The target was Enhancer of rudimentary homolog from Lophotrochozoa, possibly a single domain of it: MSAMSRPANNYEMSHTILLVQPSKKPEGRTYSDYESVNECLEGTCKIFEEYLKKMNPNSPSITYDISQLFDFIDQLADLTCLVFDKASGKYVPHNKAWIKEKIYVLLRQQAGKA

The starting binder was an antibody Fv: VH: EVHLQQSGPELVKPGASVKMSCKTSGYSYITIQDHWMKQSHGKSLEWIGGILVVAGIDTYNQKFKVRATLTVGRSSSTAYMDLRSLTSEDSAVYYCVRILRKRGELQFVWGAGTTVTVSS VL: DIVLTQSPGSLTVSLGQRATISCRASESFSFFSINYLHWYQQKPGQSPKLLIYRIDKLAFGIPARFNGSGSGTDFALTINPVEADDVATYFCQQSFQIATTFGGGTKLEIK

The two are predicted to dock like this:
Amino acid sequence: MSAMSRPANNYEMSHTILLVQPSKKPEGRTYSDYESVNECLEGTCKIFEEYLKKMNPNSPSITYDISQLFDFIDQLADLTCLVFDKASGKYVPHNKAWIKEKIYVLLRQQAGKA
Amino acid sequence: EVHLQQSGPELVKPGASVKMSCKTSGYSYITIQDHWMKQSHGKSLEWIGGILVVAGIDTYNQKFKVRATLTVGRSSSTAYMDLRSLTSEDSAVYYCVRILRKRGELQFVWGAGTTVTVSS
Amino acid sequence: DIVLTQSPGSLTVSLGQRATISCRASESFSFFSINYLHWYQQKPGQSPKLLIYRIDKLAFGIPARFNGSGSGTDFALTINPVEADDVATYFCQQSFQIATTFGGGTKLEIK
Repeated sequence: MSAMSRPANNYEMSHTILLVQPSKKPEGRTYSDYESVNECLEGTCKIFEEYLKKMNPNSPSITYDISQLFDFIDQLADLTCLVFDKASGKYVPHNKAWIKEKIYVLLRQQAGKA
Repeated sequence: EVHLQQSGPELVKPGASVKMSCKTSGYSYITIQDHWMKQSHGKSLEWIGGILVVAGIDTYNQKFKVRATLTVGRSSSTAYMDLRSLTSEDSAVYYCVRILRKRGELQFVWGAGTTVTVSS
Repeated sequence: DIVLTQSPGSLTVSLGQRATISCRASESFSFFSINYLHWYQQKPGQSPKLLIYRIDKLAFGIPARFNGSGSGTDFALTINPVEADDVATYFCQQSFQIATTFGGGTKLEIK
């Protein structure tokens, strides 16, 4: 694969910040950071998985349909993924719809490798 | 080595306003967040507010929301806090705390504090 | 807002003994499993100095006699053995939410 096929990719990891606001209270906002978009998406899934563990403390493992994850995301007052864009030197915000689409792609790729 | 330089001490009368600054020295960093803390003599630290600088989103402690304004300079190297309508209860040390990203790591850096004394 | 309650308010120990400072949160961080609870040392006239971050991780340059522990809503800072240089006020802080809060402080003295 040549350098011309990935000119804007900057194969460097894109620093990514995840803003989570569980409710309408802004004081409850949390910020976490990741070294790539995929790590941030995995972190988003992990947030939901930790929620499921709390709701089901006696279960030895967690299983869920992707629709349950997407419903969880929809119930959050805010979920924003800020991705560093090397070309502009700025963080570009992405909303819930973008995040859901990228999670679907990520999870499909992981299932194909299994 | 990133260091924060906070503005010097302020002695003011009740009802006045002060604007404090917090300048980050060094290079090759991105400012992620800026926070301001109040510490009255002999007391713990109290959060005034913060800015997610990379997104321009601010959040304030409700106790200070009416009287405090946080801003960042154009380069994001300097943070400011404007505190208005001062009373003797505002006499305290005010700390700037900044979260920076440098060489792939987050760094939490504290300033030395700005002492504000409100006296009649 | 998450309230952090430290105990005791003050603590007097002999050199070489163990000191334990407790920090209790008003609610668990049930939405996240990551525990952004930190410990600071502050001496008069100085800014707070980070000792322990994320419950149990030593900050750069902090001696191993400082140890953090805890989970859920109950956290502790242990100093063992206590040395003369440890005379200070100690604070816990949660930075899980942007609206960060601090414990009321524990003053450590040597008898």

The site spanned strands bearing Thr30 to Tyr34, Phe84 and Tyr91, nearby loops, and a helix running past Glu39, Ile47 and Glu50. At the outset, the heavy chain lay against Phe84, Tyr91 and His15, while the light chain covered Arg29 and Thr30 and reached Ile47. Binder residues are always marked heavy or light here and are numbered sequentially along each chain; unmarked residues belong to the target.

None of these antibodies was made or assayed, so every structure and binding effect is a prediction. Each mutant was compared with the parent, the best design up to that point.

According to the prediction, heavy L52Y, heavy G104E and light S33N together made the binder far worse at holding the target. The original residues had only grazed Leu82, Glu35 and Glu50, respectively. The mutant had no reliable pose, so its contacts could not explain the loss. Crowding by the larger side chains was one possibility.

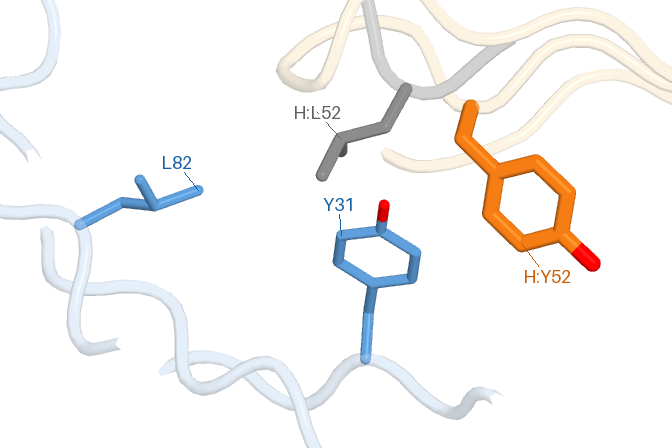
Heavy L52Y near Tyr31 and Leu82, with the old side chain gray, the new one orange and target residues blue. These views use one predicted model apiece and draw its polar contacts as dashes; the description keeps to bonds found in a majority of the models.

In the presence of heavy V54M, I57W and R101N, predicted binding appeared greatly diminished. Heavy Met54 still rested on Tyr91, and heavy Trp57 picked up packing against Leu19 and Arg29. In CDR-H3, however, heavy Arg101 had covered His15 and paired with Glu35, whereas the short asparagine hydrogen-bonded to Tyr91 instead. Light Phe31 also left Val20 and Ile47. These losses may have outweighed the new contacts.

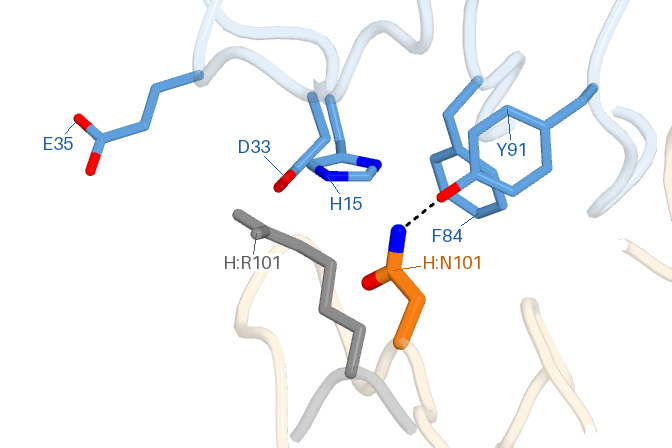
Heavy R101N with His15, Asp33, Glu35, Phe84 and Tyr91.

In terms of computed binding, light I34R was an improvement over the parent. The isoleucine in CDR-L1 had made no lasting contact. Arginine formed a salt bridge with Glu39 and a hydrogen bond to the backbone of Asp33, so a long, positive side chain evidently suited this acidic patch. The mutant became the parent.

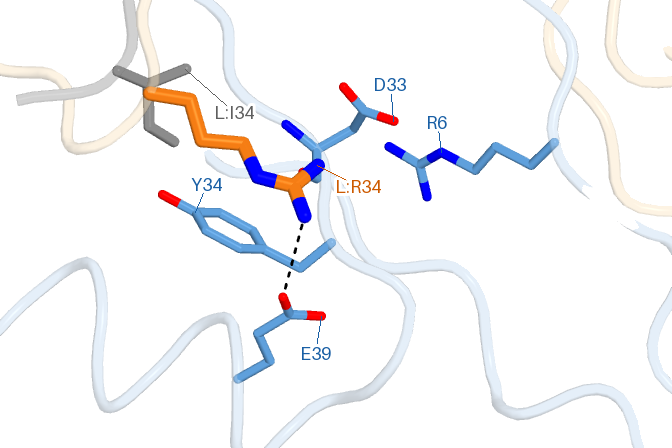
Light I34R with Arg6, Asp33, Tyr34 and Glu39, the old binder overlaid on the new pose.

Heavy I57E, light F31M and light Q97Y were predicted to make the binder better at holding the target. In CDR-H2, heavy Glu57 turned a marginal contact into a salt bridge with Arg29. Light Met31 lay against Glu50, where the phenylalanine had by then only brushed Ile47. In CDR-L3, light Tyr97 settled onto Gly28 and Thr30, which glutamine had merely skimmed; glycine leaves room for a flat ring. Heavy Thr59 lost its hydrogen bond to Arg29, and light Ala99 left Glu27. All three mutations were carried forward, their separate contributions unknown.

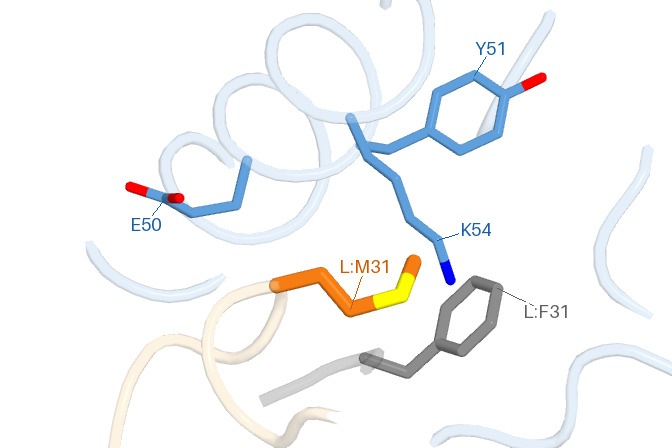
Light F31M with Glu50, Tyr51 and Lys54, the old binder overlaid on the new pose.

With heavy Q33L, light R34Y and light I98D, modelled binding appeared sharply diminished. In the parent, heavy Gln33 had rested on Tyr31, light Arg34 had paired with Glu39, and light Ile98 had lain along Arg29, bonded backbone to backbone. No dependable pose emerged for the mutant. Removing the arginine's charge was a plausible cause, though either companion mutation could have contributed.

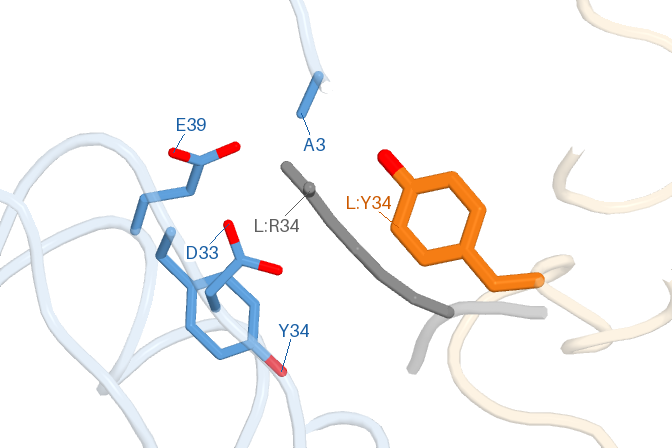
Light R34Y with Ala3, Asp33, Tyr34 and Glu39, the mutant overlaid on the parent's pose.

For predicted binding, heavy E105Q, heavy Q107N and light F60P were neither a gain nor a loss. Heavy Glu105 had grazed Met4 and heavy Gln107 had leaned on Met1, while their replacements held no steady contact. Light position 60 stayed off the target. Heavy Val54 gained Leu82 and light Met31 gained Lys54, so either these changes balanced or the target's N-terminus mattered little. The parent was kept.

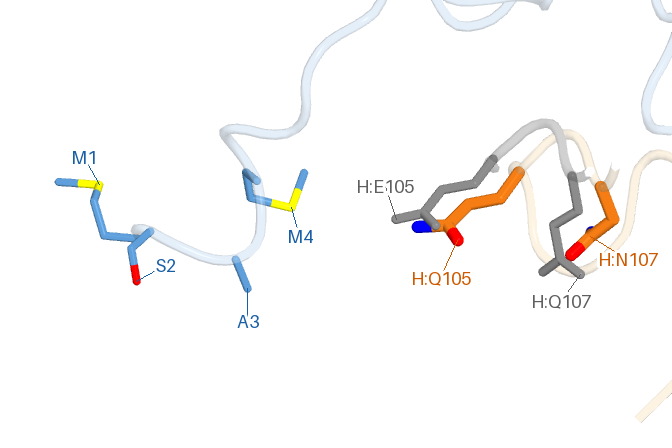
Heavy Q107N and E105Q beside Met1 to Met4.

According to the prediction, heavy E105P left the binder no better or worse at holding the target. The faint contact with Met4 disappeared, and light Met31 came off Glu50. Tolerance of both glutamine and proline suggested that this CDR-H3 position contributed little. The mutation was not adopted.

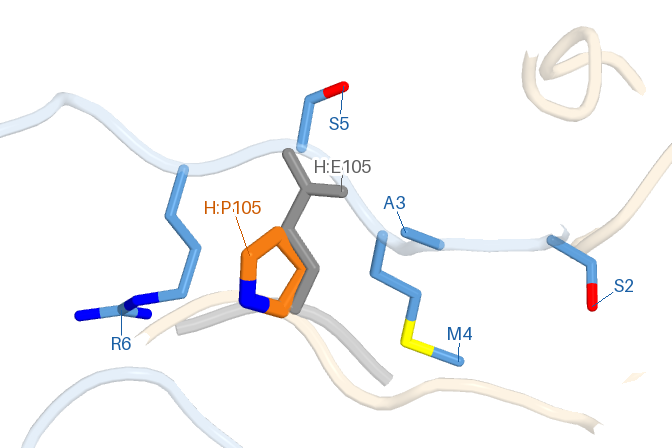
Heavy E105P beside Ser2 to Arg6.

In the presence of light F96L, computed binding appeared unaffected. Both residues hydrogen-bonded through their backbone to that of Tyr31, and leucine also packed against Thr30. A main-chain bond can survive a change of side chain, which probably explained the tolerance. The parent stayed.

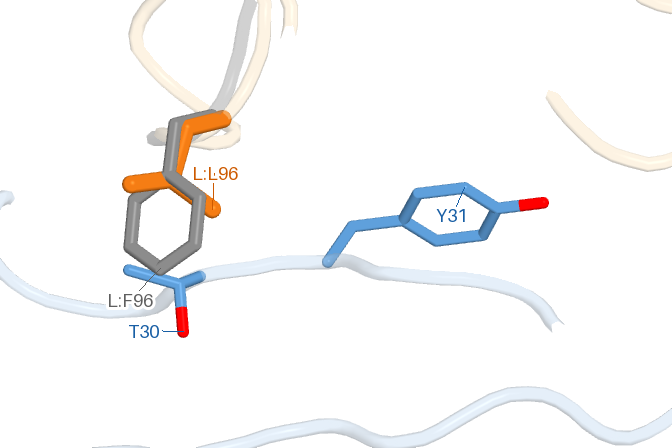
Light F96L with Thr30 and Tyr31.

Light M31Y, S33V and Y97T were a predicted step backward from the parent. Light Tyr31 only brushed the helix where methionine had rested on Glu50. Light Val33 reached Lys46 but lacked the hydroxyl with which serine had bonded to Tyr34. Light Thr97 was too small to cover Gly28 and Thr30 as the ring had. Any of these could have cost affinity.

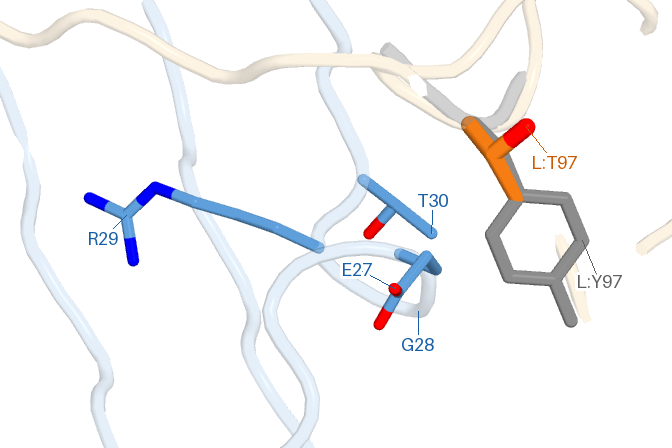
Light Y97T beside Glu27 to Thr30.

The model had light Y36F, R54N and L58F making the binder worse at holding the target. Light Tyr36 had packed on Ser32 and hydrogen-bonded to both the side chain and backbone of Asp33; phenylalanine kept none of this. The two CDR-L2 positions had no steady contact before or after. The pose shifted, bringing light Ser30 to Lys54 but separating light Arg34 from Glu39 and heavy Leu52 from Tyr31. The missing hydroxyl was the likeliest cause, although it was not tested alone.

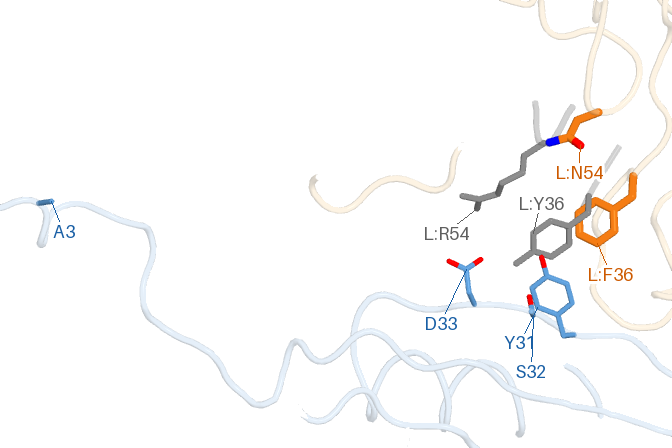
Light Y36F and R54N with Ala3, Tyr31, Ser32 and Asp33.

With heavy R101Y, heavy L106T and light M31K, predicted binding appeared enhanced. Heavy Tyr101 gave up the arginine's salt bridge to Glu35 but packed against both His15 and Phe84, and light Arg34 took over Glu35. Heavy Thr106, like the leucine, was marginal, and light Lys31 only grazed Ile47 and Glu50, where methionine had packed on the latter. Heavy Ile32 gained Ile17 and heavy Val54 gained Leu82. Asparagine at heavy 101 had also lost the salt bridge, so a side chain large enough to cover His15 may have mattered more than charge there. This mutant became the parent.

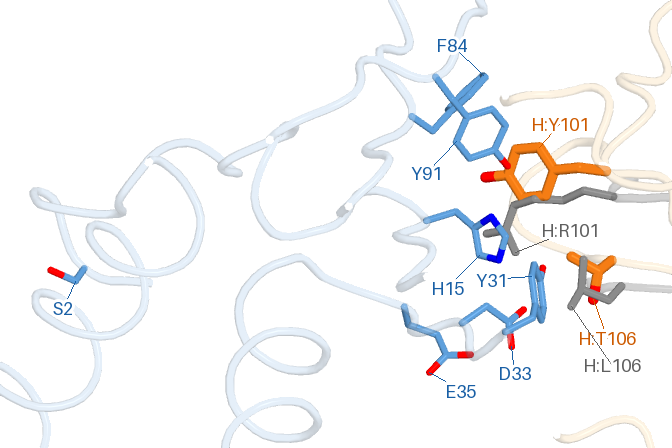
Heavy R101Y and L106T with nearby residues including His15, Asp33, Glu35 and Phe84.

In terms of modelled binding, light S33E, R34G and Y36W were a large step backward. Light Ser33 had bonded to Tyr34 and fitted against Gly43 and Lys46, but glutamate only brushed Ile47. Glycine erased the salt bridges to Glu35 and Glu39, and tryptophan lost the hydrogen bonds to Asp33. Heavy Tyr101 left Phe84, and light Phe96 lost its backbone bond. New contacts from heavy Thr59 and heavy Tyr101 apparently could not replace the polar network of CDR-L1.

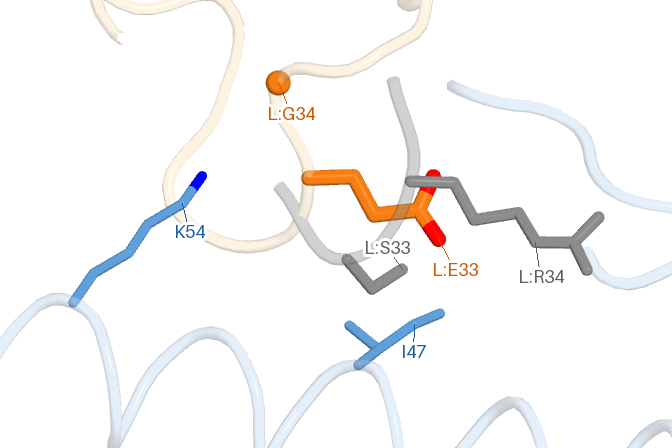
Light S33E and R34G with Ile47 and Lys54, the old binder overlaid on the new pose.

According to the prediction, heavy I32N, heavy L52I and light Y36N left the binder much worse at holding the target. Heavy Ile32 in CDR-H1 had nestled among Ile17, Tyr31 and Tyr91, heavy Leu52 against Leu19 and Tyr31, and light Tyr36 beside Asp33. The mutant's pose was too uncertain to interpret, but a small polar asparagine would be expected to suit that hydrophobic surface poorly.

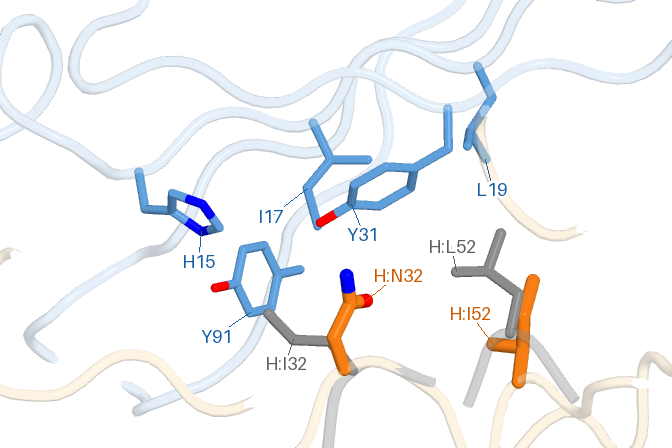
Heavy I32N and L52I with His15, Ile17, Leu19, Tyr31 and Tyr91, the mutant overlaid on the parent's pose.

In the presence of light F32L, computed binding appeared diminished. The phenylalanine in CDR-L1 had rested on Thr30, whereas leucine only skimmed Lys46 and Ile47, and neighboring light Ser33 came off Lys46. Hydrophobicity alone seemed insufficient without the ring's size and shape.

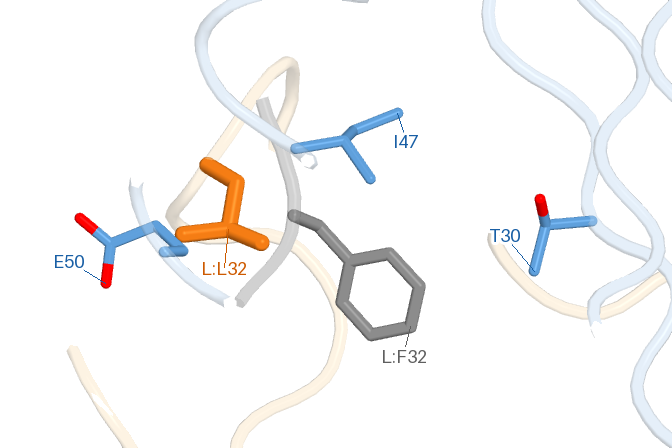
Light F32L with Thr30, Ile47 and Glu50.

Heavy L52M, light R34K and light Y97F were predicted to be a major step backward from the parent. They altered the packing residues over Leu19 and Tyr31 and over Gly28 and Thr30, along with the partner of Glu35 and Glu39. No trustworthy pose was found, so blame could not be assigned. Lysine keeps the charge but lacks arginine's broad hydrogen-bonding group, a reminder that conservative mutations need not be harmless.

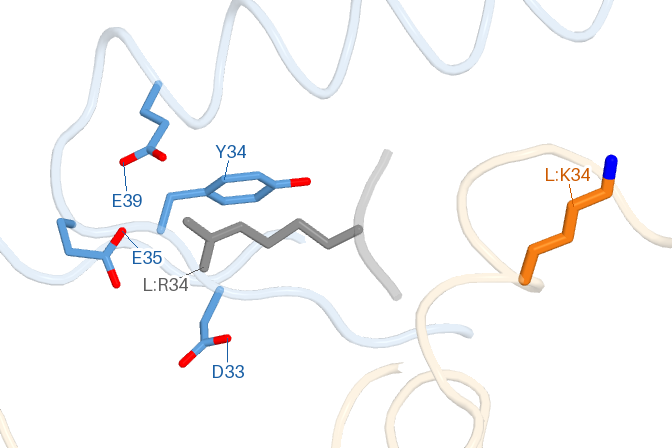
Light R34K with Asp33, Tyr34, Glu35 and Glu39, the mutant overlaid on the parent's pose.

Light F32S made the binder, by prediction, far worse at holding the target. Serine lost Thr30 and scarcely reached Ile47. Light Phe96 moved onto Thr30, but light Ser33 left Gly43, heavy Ile32 left Tyr91, and heavy Glu57 came near the like-charged Asp78. The loss exceeded that with leucine, suggesting that bulk here helped seat the whole interface.

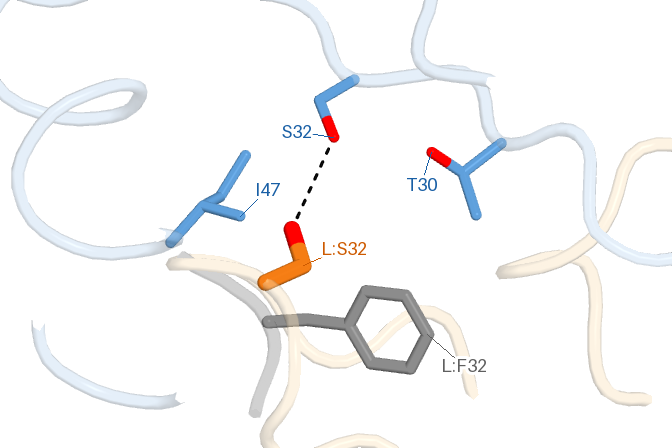
Light F32S with Thr30, Ser32 and Ile47.

With light S95L, modelled binding appeared diminished. This CDR-L3 serine had barely reached Tyr31, and leucine made no steady contact, so the effect was probably indirect. Light Phe32 gained Val20 and Pro22 and heavy Thr106 gained His15, but light Ser33 lost Tyr34 and Gly43, and heavy Ile32 lost Ile17. The larger side chain may have displaced neighboring loops.

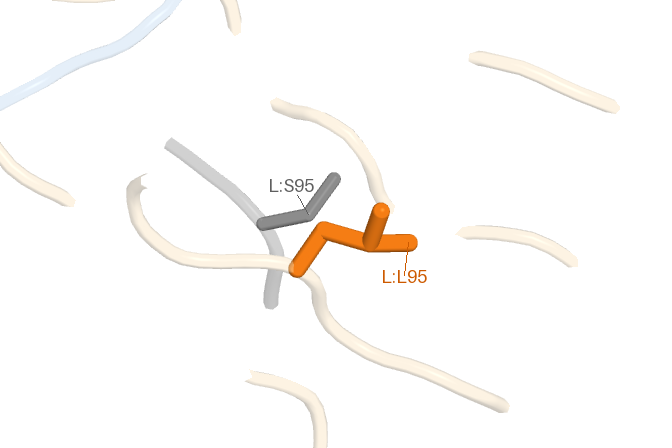
Light S95L, with no target residue close enough to be drawn.

The best design overall carried heavy I57E, R101Y and L106T with light F31K, I34R and Q97Y. It had a confidently modelled interface and was predicted to bind far better than the starting antibody: VH: EVHLQQSGPELVKPGASVKMSCKTSGYSYITIQDHWMKQSHGKSLEWIGGILVVAGEDTYNQKFKVRATLTVGRSSSTAYMDLRSLTSEDSAVYYCVRILYKRGETQFVWGAGTTVTVSS VL: DIVLTQSPGSLTVSLGQRATISCRASESFSKFSRNYLHWYQQKPGQSPKLLIYRIDKLAFGIPARFNGSGSGTDFALTINPVEADDVATYFCQQSFYIATTFGGGTKLEIK

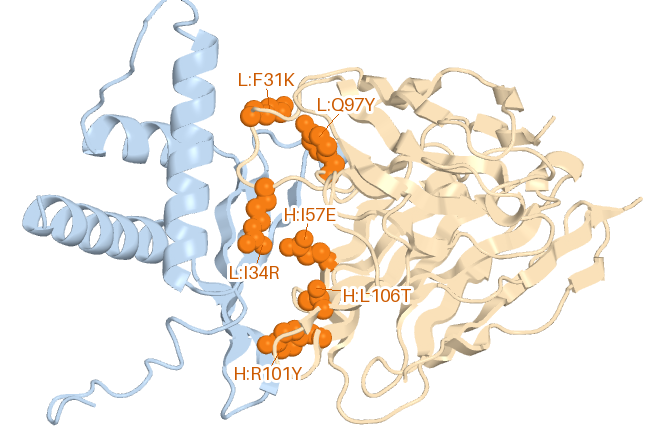
The final complex, target pale blue and binder pale orange, with side chains that differ from the start as orange spheres.

The predictions favored a binder that met the target's acidic patch with arginine at light 34, reaching Glu35 and Glu39, and with a ring at light 32 over Thr30. Single mutations supported both choices. Evidence from combined mutations also favored the hydroxyls of light Ser33 and light Tyr36, facing Tyr34 and Asp33, and tyrosine at light 97 over Gly28. Light 96 and light 98 supplied backbone bonds to Tyr31 and Arg29.

On the other side of the site, the favored design placed hydrophobic heavy Ile32, Leu52 and Val54 on the strand surface around Tyr31 and Tyr91, heavy Tyr101 against His15 and Phe84, and heavy Glu57 opposite Arg29. The predictions argued against shrinking light 32, enlarging light 95 or stripping CDR-L1 of its polar contacts. Every mutant that replaced heavy Leu52 also fared badly, though always with other changes present. Mutations at heavy 105 and heavy 107, near the target's N-terminus, offered no predicted gain.